Scientist: A phenylalanine sits on a helix of our target, coenzyme PQQ synthesis protein D (PqqD) from Bacillaceae, in a site shared with several glutamates and a strand. The binder is a nanobody, numbered sequentially along its chain.

Target: MKMLSVDKLSMETTIVQSPGNIISDMDGETVMISIDNGKYYNLGTIGGHIWKSIKIPITINKLISKLTSEFDVEISECQQEVIPFLEQLLNENIIKIEKGL

Starting binder: EVQLVESGGGLVQAGGSLRLFCAASGFTFRNYIFAWLRQAPGKRREWVADISIGGSTNYADSVKDRFTISRDNAKNTVSLQMNSLKPEDTAIYFCARVLGIITTPDGSLILTAPYWGQGTQVTVSS

A model of the two together, with the target as the first chain:
């Protein structure tokens, strides 16, 4: 299976959670265990909100719009934080790209 | 503009103490996890400590019981109290803001969406 380059995530890319992870809320932070790769994830508060928002497939541009409406952050700063975060989770196979319409 | 500015480094004798500070601005401080890492000459950057949004802390074995990380959401600062310093603690110390932390089975960490400060030098003389 070929992985997409991290340079290829775009605002039109659709992402969704991969199945099979164990999730818990710990004092407002989202923590996750992946049995497949044996890693423990503290996604924090913002990362936890991202995780919950991608339970159903969503484009990156709609995800960013949702985050900027819910947090006091500018669109460009949101992109600069969210894209590398999603790229890391994609490299970990705990999220996946879905084919667009 | 996002900024992290470390301070409090310097020269100290072995067995001494230093307190490092990381002043943060340009973002909502309470929404992020923070870490201290260090880099000794000729070595890779090494995780030292982290503090979660809820205040839970973790430490590298090499600094456990000697270093204390803390955060002050009112002042937008992260601190590292370093006691019983050893020559092997000599390094540039970096503050990092992160969205999340991934812990691998071997105990190593991956920081997600890290933003780094410029670092502050700590030198421990024997």
């Amino acid at each position: 299976m070929k992985m997409l380059s991290v340079d290829k995530l775009s605002m039109e890319t659709t992402i969704v959670q991969s199945p099979g992870n164990i999730i818990s809320d710990m004092d407002g932070e989202t923590v996750m265990i992946s049995i497949d790769n044996g890693k423990y994830y503290n996604l924090g508060t913002i990362g936890g909100h991202i995780w919950k928002s991608i339970k159903i497939p969503i484009t990156i541009n709609k995800l960013i719009s949702k985050l900027t409406s819910e947090f006091d952050v500018e669109i460009s700063e949101c992109q600069q934080e969210v894209i590398p975060f999603l790229e890391q989770l994609l490299n970990e196979n705990i999220i996946k790209i879905e084919k667009g319409l | 503009e996002v900024q992290l500015v470390e301070s409090g480094g310097g020269l100290v004798q072995a067995g001494g103490s230093l307190r490092l500070f990381c002043a943060a601005s340009g973002f909502t401080f309470r929404n992020y996890i923070f870490a201290w890492l260090r880099q000794a000459p000729g070595k890779r950057r090494e995780w030292v400590a982290d503090i979660s949004i809820g205040g839970s802390t973790n430490y590298a074995d090499s600094v456990k019981d000697r270093f204390t990380i803390s955060r002050d959401n009112a002042k937008n600062t992260v601190s590292l109290q370093m006691n019983s310093l050893k020559p092997e603690d000599t390094a540039i110390y970096f503050c990092a803001r992160v969205l999340g932390i991934i812990t691998t089975p071997d105990g190593s960490l991956i920081l997600t969406a890290p933003y780094w400060g410029q670092g502050t030098q700590v030198t421990v003389s024997s």

Colleague: Every structure and binding effect I describe is computed, with none measured.

Scientist: Could I33R, in the binder's CDR1, weaken the interaction?

Colleague: Yes, it likely weakens it greatly. I33 rests against target N42, and with arginine no reliable pose emerges. A long, charged side chain may not fit there. The start remains the running best.

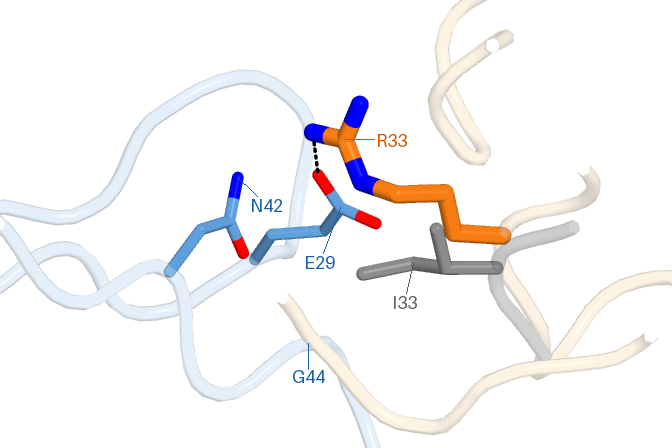
I33R near target E29, N42 and G44, with the old side chain gray, the new one orange and target residues blue. Only one of the repeated predictions is pictured each time, with dashes for its possible hydrogen bonds; only those that persist from model to model count as bonds in the text.

Scientist: What would you expect L99R with I102A, both in CDR3, to do to binding?

Colleague: Probably weaken it severely. L99 lies against target I46, E81 and F85, and I102 against target K39, Y41, Q88 and E92. The variant cannot be placed confidently. Burying a charge and trimming a nonpolar side chain could each contribute.

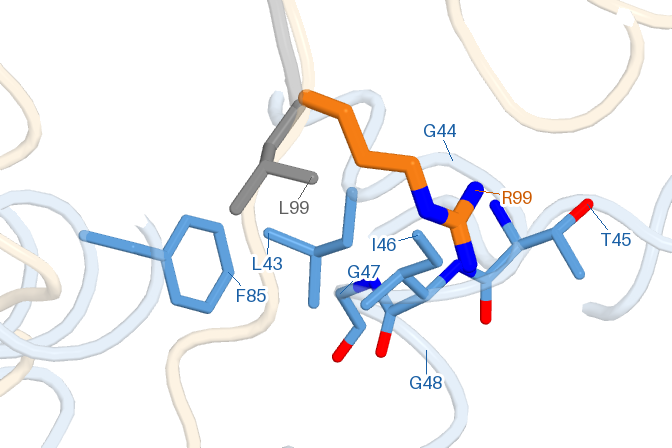
L99R, laid onto the earlier design's pose, near target I46, G47 and F85.

Scientist: Can I order N31Y with G54Q without worrying about losing binding?

Colleague: Yes, predicted binding improves. In CDR1, Y31 keeps the contact with target I46 and also reaches F71, a suitable partner for a ring. In CDR2, Q54 retains the backbone hydrogen bond to target E29, adds one to the backbone of target D27, and leans on both. Either change may supply the gain, and both enter the running best.

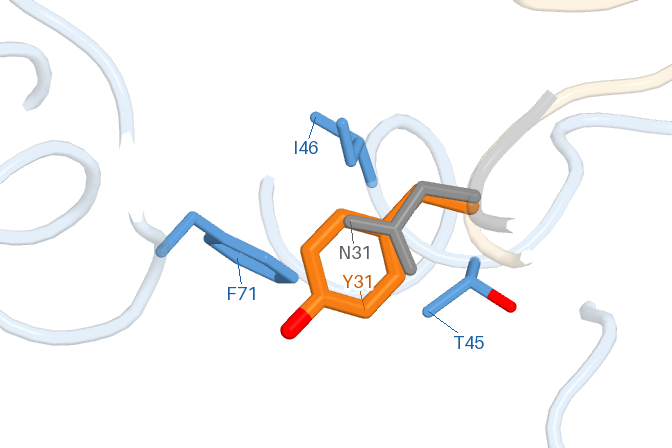
N31Y beside target T45, I46 and F71.

Scientist: Could T103V with I110T, in CDR3, weaken the interaction?

Colleague: Yes, a large loss is predicted. Like threonine, V103 touches target Y40 and pairs with its backbone, while T110 gives up most of isoleucine's contact with target Q88. Those modest differences do not explain so large a drop.

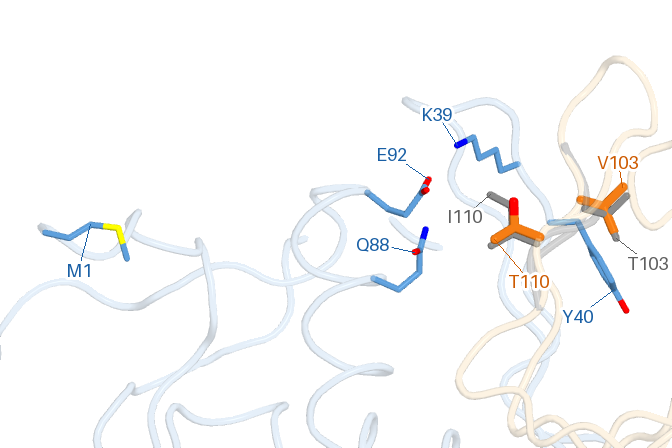
T103V and I110T with target K39, Y40, Q88 and E92.

Scientist: What do you expect from T104D, L109P, I110T and P114H together?

Colleague: Probably stronger binding, and all four CDR3 changes join the running best. D104 turns simple contact with target K39 into a salt bridge, and H114 hydrogen-bonds to target Q80, where proline has no lasting contact. Position 109 has no steady partner either way, and T110 only grazes target Q88. Elsewhere, binder R97 gains a salt bridge to target E77, while binder Y32 loses target E81. The new polar pairs plausibly help, though none is isolated. Evidently I110T is tolerable in this company.

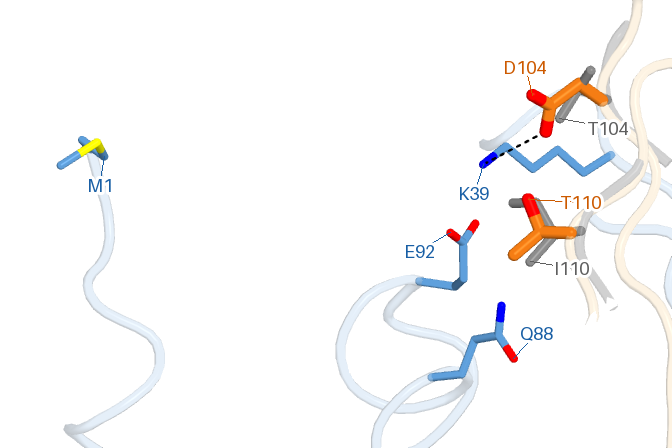
T104D and I110T with target K39, Q88 and E92.

Scientist: Can I order G100I without losing binding?

Colleague: No, binding likely drops. This CDR3 glycine only brushes target N42, L43 and F85. Isoleucine presses against L43 and F85, but binder L99 loses contact with target V82. The added bulk may displace its neighbour.

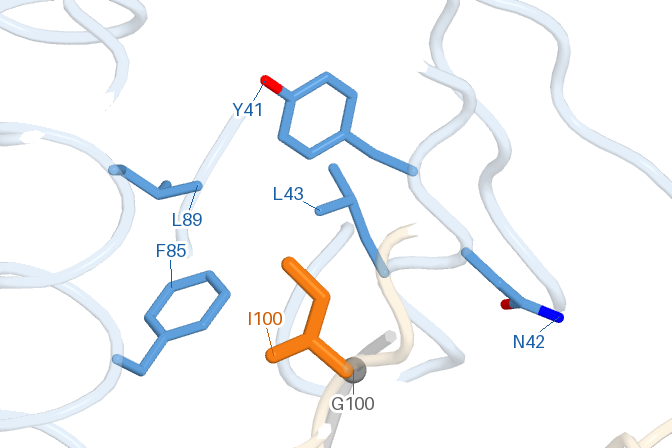
G100I among target N42, L43 and F85.

Scientist: Could Y32W with Y115T weaken the interaction?

Colleague: Yes, it likely does. In CDR1, W32 keeps target I46 and adds E81. In CDR3, T115 trades the ring's packing against target E77 and E81 for a hydrogen bond to E81. Binder H114 picks up target P84 but loses its hydrogen bond to Q80, and binder L99 loses target I46. The losses seem to outweigh the additions.

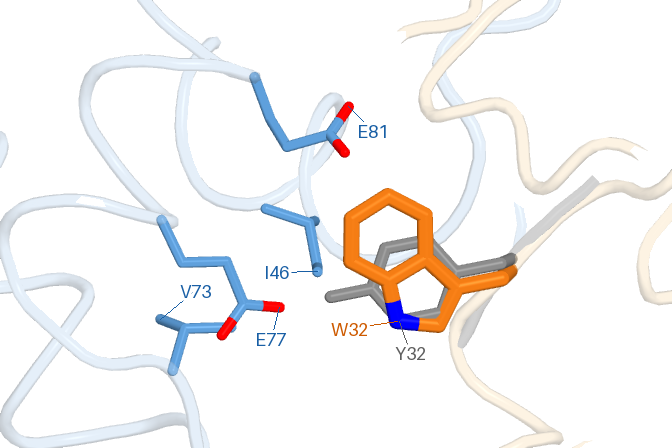
Y32W near target I46, E77 and E81.

Scientist: What would G100D with Y115F do to binding, if anything?

Colleague: Probably weaken it sharply, and no dependable pose remains. Aspartate would bring a charge near the target's nonpolar L43 and F85, while phenylalanine removes a hydroxyl near target E77 and E81. I suspect the charge, but cannot separate the two.

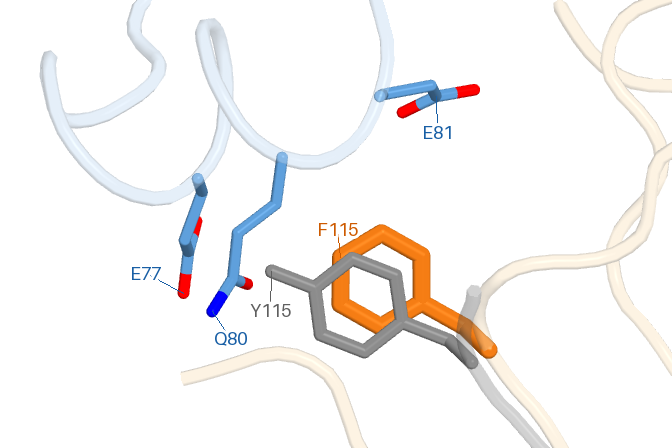
Y115F near target E77, Q80 and E81.

Scientist: Is Q54Y safe to order?

Colleague: No, predicted binding falls. Q54 hydrogen-bonds to the target backbone at M26 and D27. Tyrosine keeps the D27 bond and lies against D27 and E29, but loses the M26 bond and the backbone bond to E29. Binder Y31 also loses target T45. A flexible amide seems better matched to these backbone groups.

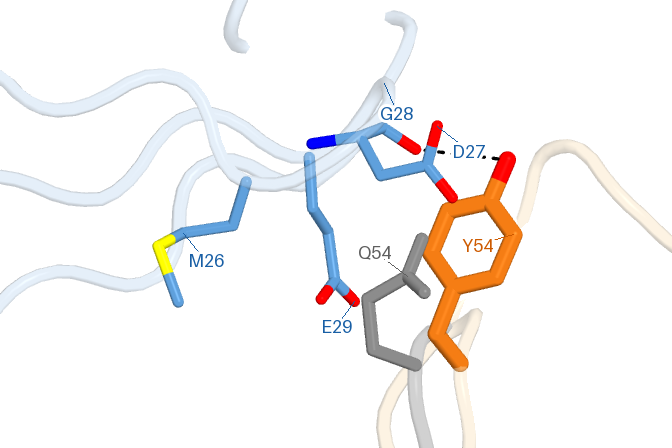
Q54Y beside target M26, D27 and E29.

Scientist: Could S52N with T110N weaken the interaction?

Colleague: Yes, it likely weakens it considerably. In CDR2, S52 hydrogen-bonds to target E29, whereas asparagine merely touches it, and binder Q54 stops packing there. Position 110 hardly reaches target Q88 either way. That suggests the small hydroxyl matters, without proving it.

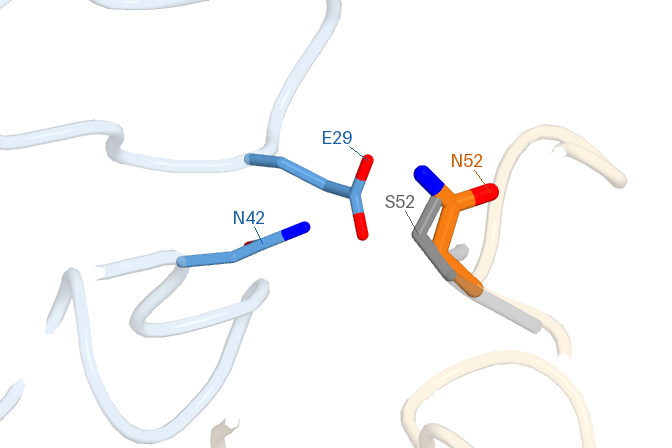
S52N with target E29 and N42.

Scientist: What would you expect from Y31F, Y32R, R97S and L99D?

Colleague: Probably far weaker binding, with no trustworthy pose. In the running best, both tyrosines touch target I46, and R97 forms salt bridges with target E77 and E81. Serine cannot replace that charge pairing, and D99 would put an acid among target I46, E81, V82 and F85. Several causes are plausible.

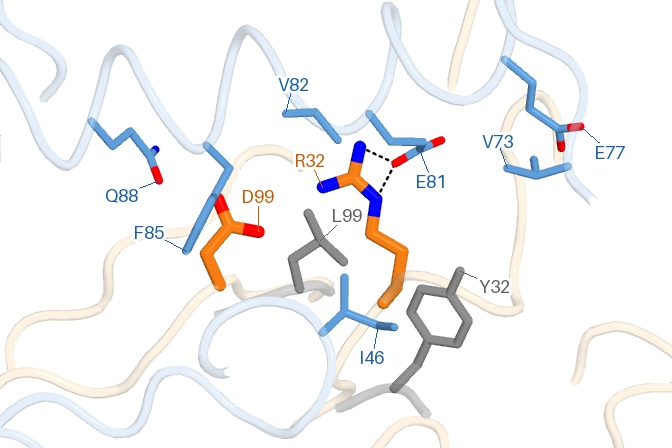
L99D and Y32R with target I46, E77, E81 and F85.

Scientist: Can I order R30N, Y32K, L99I and H114N and keep binding?

Colleague: No, expect a steep drop. R30 only skims target T45, but Y32 and L99 both cover target I46, and H114 bonds to target Q80. The variant's placement is uncertain, so contacts cannot identify the cause. Keeping position 99 nonpolar is not enough in this combination.

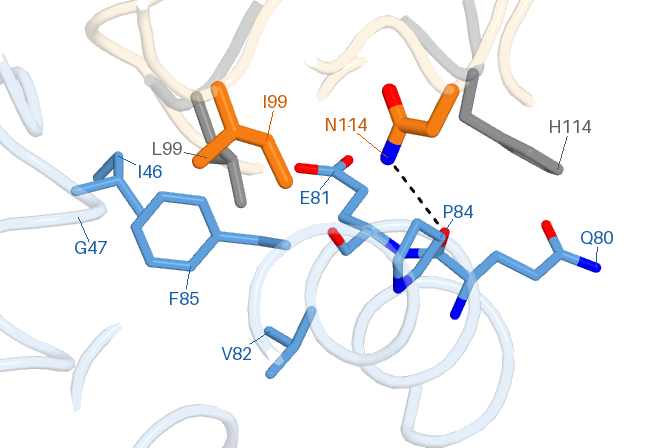
L99I and H114N with target I46, Q80, E81 and F85.

Scientist: Could Y31W, L99K, I102Q and T110V weaken the interaction?

Colleague: Yes, the predicted loss is large, and no convincing pose appears. Lysine and glutamine replace nonpolar side chains facing target F85 and Y41 respectively, which may be costly. The effects of a larger ring by target F71 and a valine near target Q88 remain unresolved.

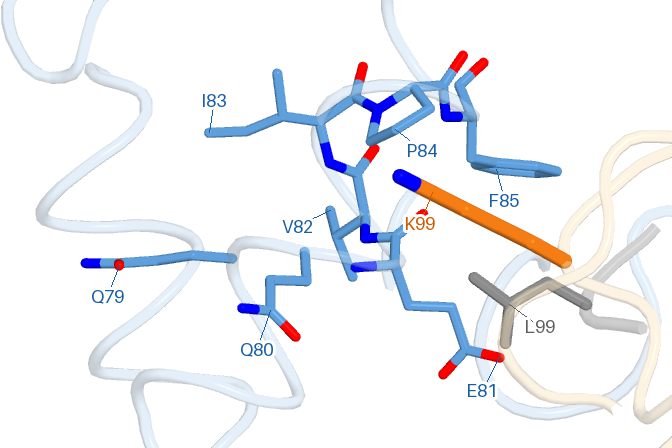
L99K, laid onto the earlier design's pose, near target E81, V82 and F85.

Scientist: What should Y31F with I53N do to binding?

Colleague: Probably weaken it. F31 keeps target I46 and F71 but loses T45. In CDR2, N53 stays against target E29 and G44 and swaps packing on T45 for hydrogen bonds. Binder I33 loses target N42, and binder Q54 its bond to target M26. The new bonds may not repay the lost contacts and the cost of shedding water.

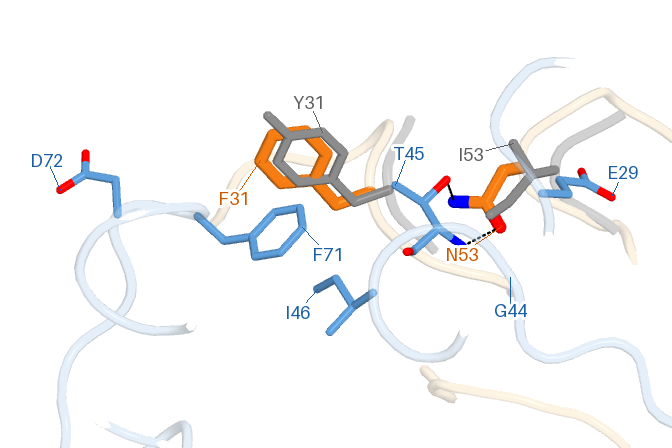
I53N and Y31F with target E29, G44, T45, I46 and F71.

Scientist: Can I order L99F without worrying about binding?

Colleague: Yes, binding is expected to improve. F99 keeps leucine's contacts with target I46, E81, V82 and F85 and adds G47, while binder I102 now reaches F85 too. The ring probably fills the space between these helices more completely. This single change goes into the running best.

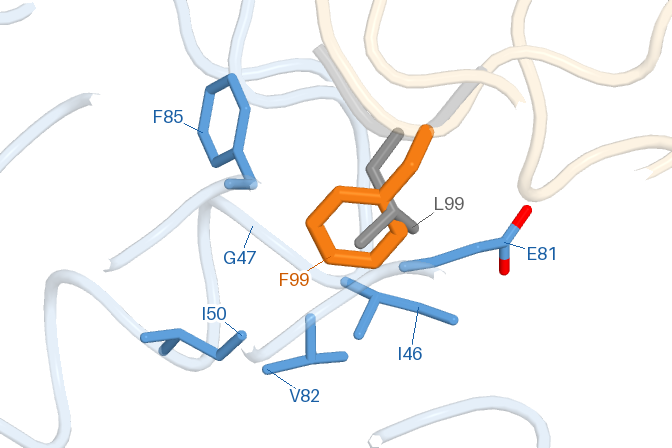
L99F among target I46, G47, E81, V82 and F85.

Scientist: Could F27H, S52R, F99T and H114Y weaken the interaction?

Colleague: Yes, likely by a lot, and the pose becomes unreliable. F27 scarcely meets target D72, but the other changes remove the hydroxyl bonded to target E29, the ring beside target F85 and the histidine bonded to target Q80. Any of these could matter.

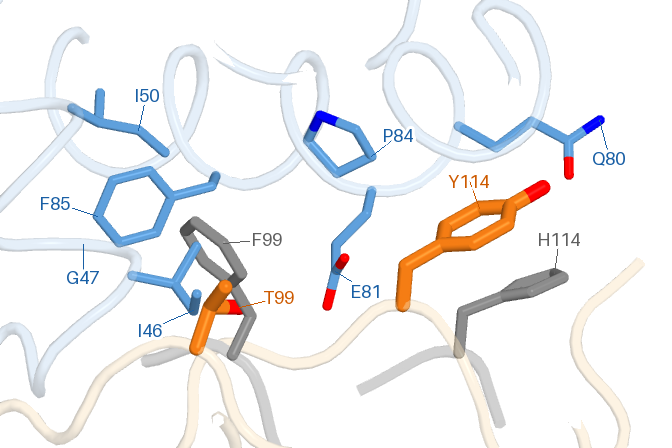
F99T and H114Y with target I46, Q80, E81 and F85.

Scientist: What do you expect I102Q with H114N to do?

Colleague: Probably weaken binding greatly. Q102 keeps target Y41 and hydrogen-bonds to Q88, but loses K39 and F85. N114 bonds to the backbone of target Q80 without histidine's packing. Despite some gains elsewhere, binder T28 loses its hydrogen bonds to target D72, and binder T112 loses target E81. Polar bonds seem a poor substitute for the packing here.

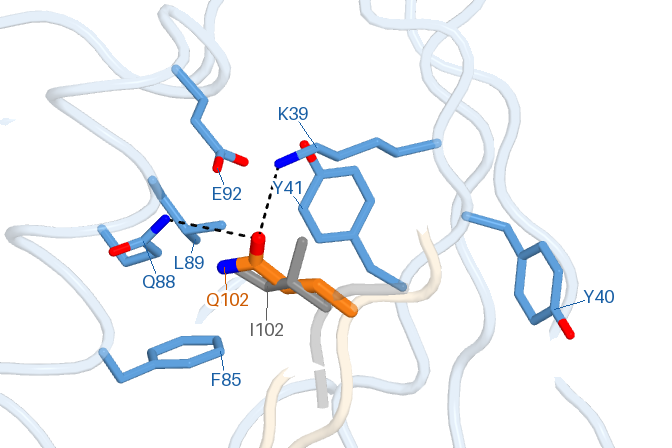
I102Q among target K39, Y41, F85 and Q88.

Scientist: Which design is best overall?

Colleague: The one carrying N31Y, G54Q, L99F, T104D, L109P, I110T and P114H. Its predicted binding is far better than the start's, and its interface is modelled with confidence.

Final binder: EVQLVESGGGLVQAGGSLRLFCAASGFTFRYYIFAWLRQAPGKRREWVADISIQGSTNYADSVKDRFTISRDNAKNTVSLQMNSLKPEDTAIYFCARVFGIITDPDGSPTLTAHYWGQGTQVTVSS

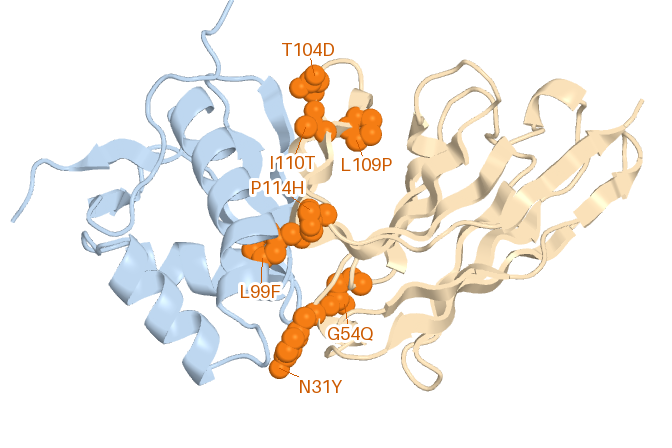
The final complex, target pale blue and binder pale orange, with side chains that differ from the start as orange spheres.

Scientist: What does this target want from a binder?

Colleague: The predictions favor a nonpolar centre: phenylalanine at binder position 99 against target I46, V82 and F85, isoleucine at 102 by target Y41, and tyrosine at 31 by target F71. Binder I101 and T103 pair their backbones with the target strand at N42 and Y40.

Around that centre, they favor matched polar partners: binder S52 and Q54 at target E29 and the nearby backbone, binder R97 at target E77 and E81, binder D104 at target K39, and binder H114 at target Q80. Single changes support binder I33, Q54, F99 and G100, while the other preferences rest on combinations and contacts.

They argue against bulk at binder position 100, charge at 33, 99 or 100, and trading the nonpolar packing at 53 or 102 for extra hydrogen bonds.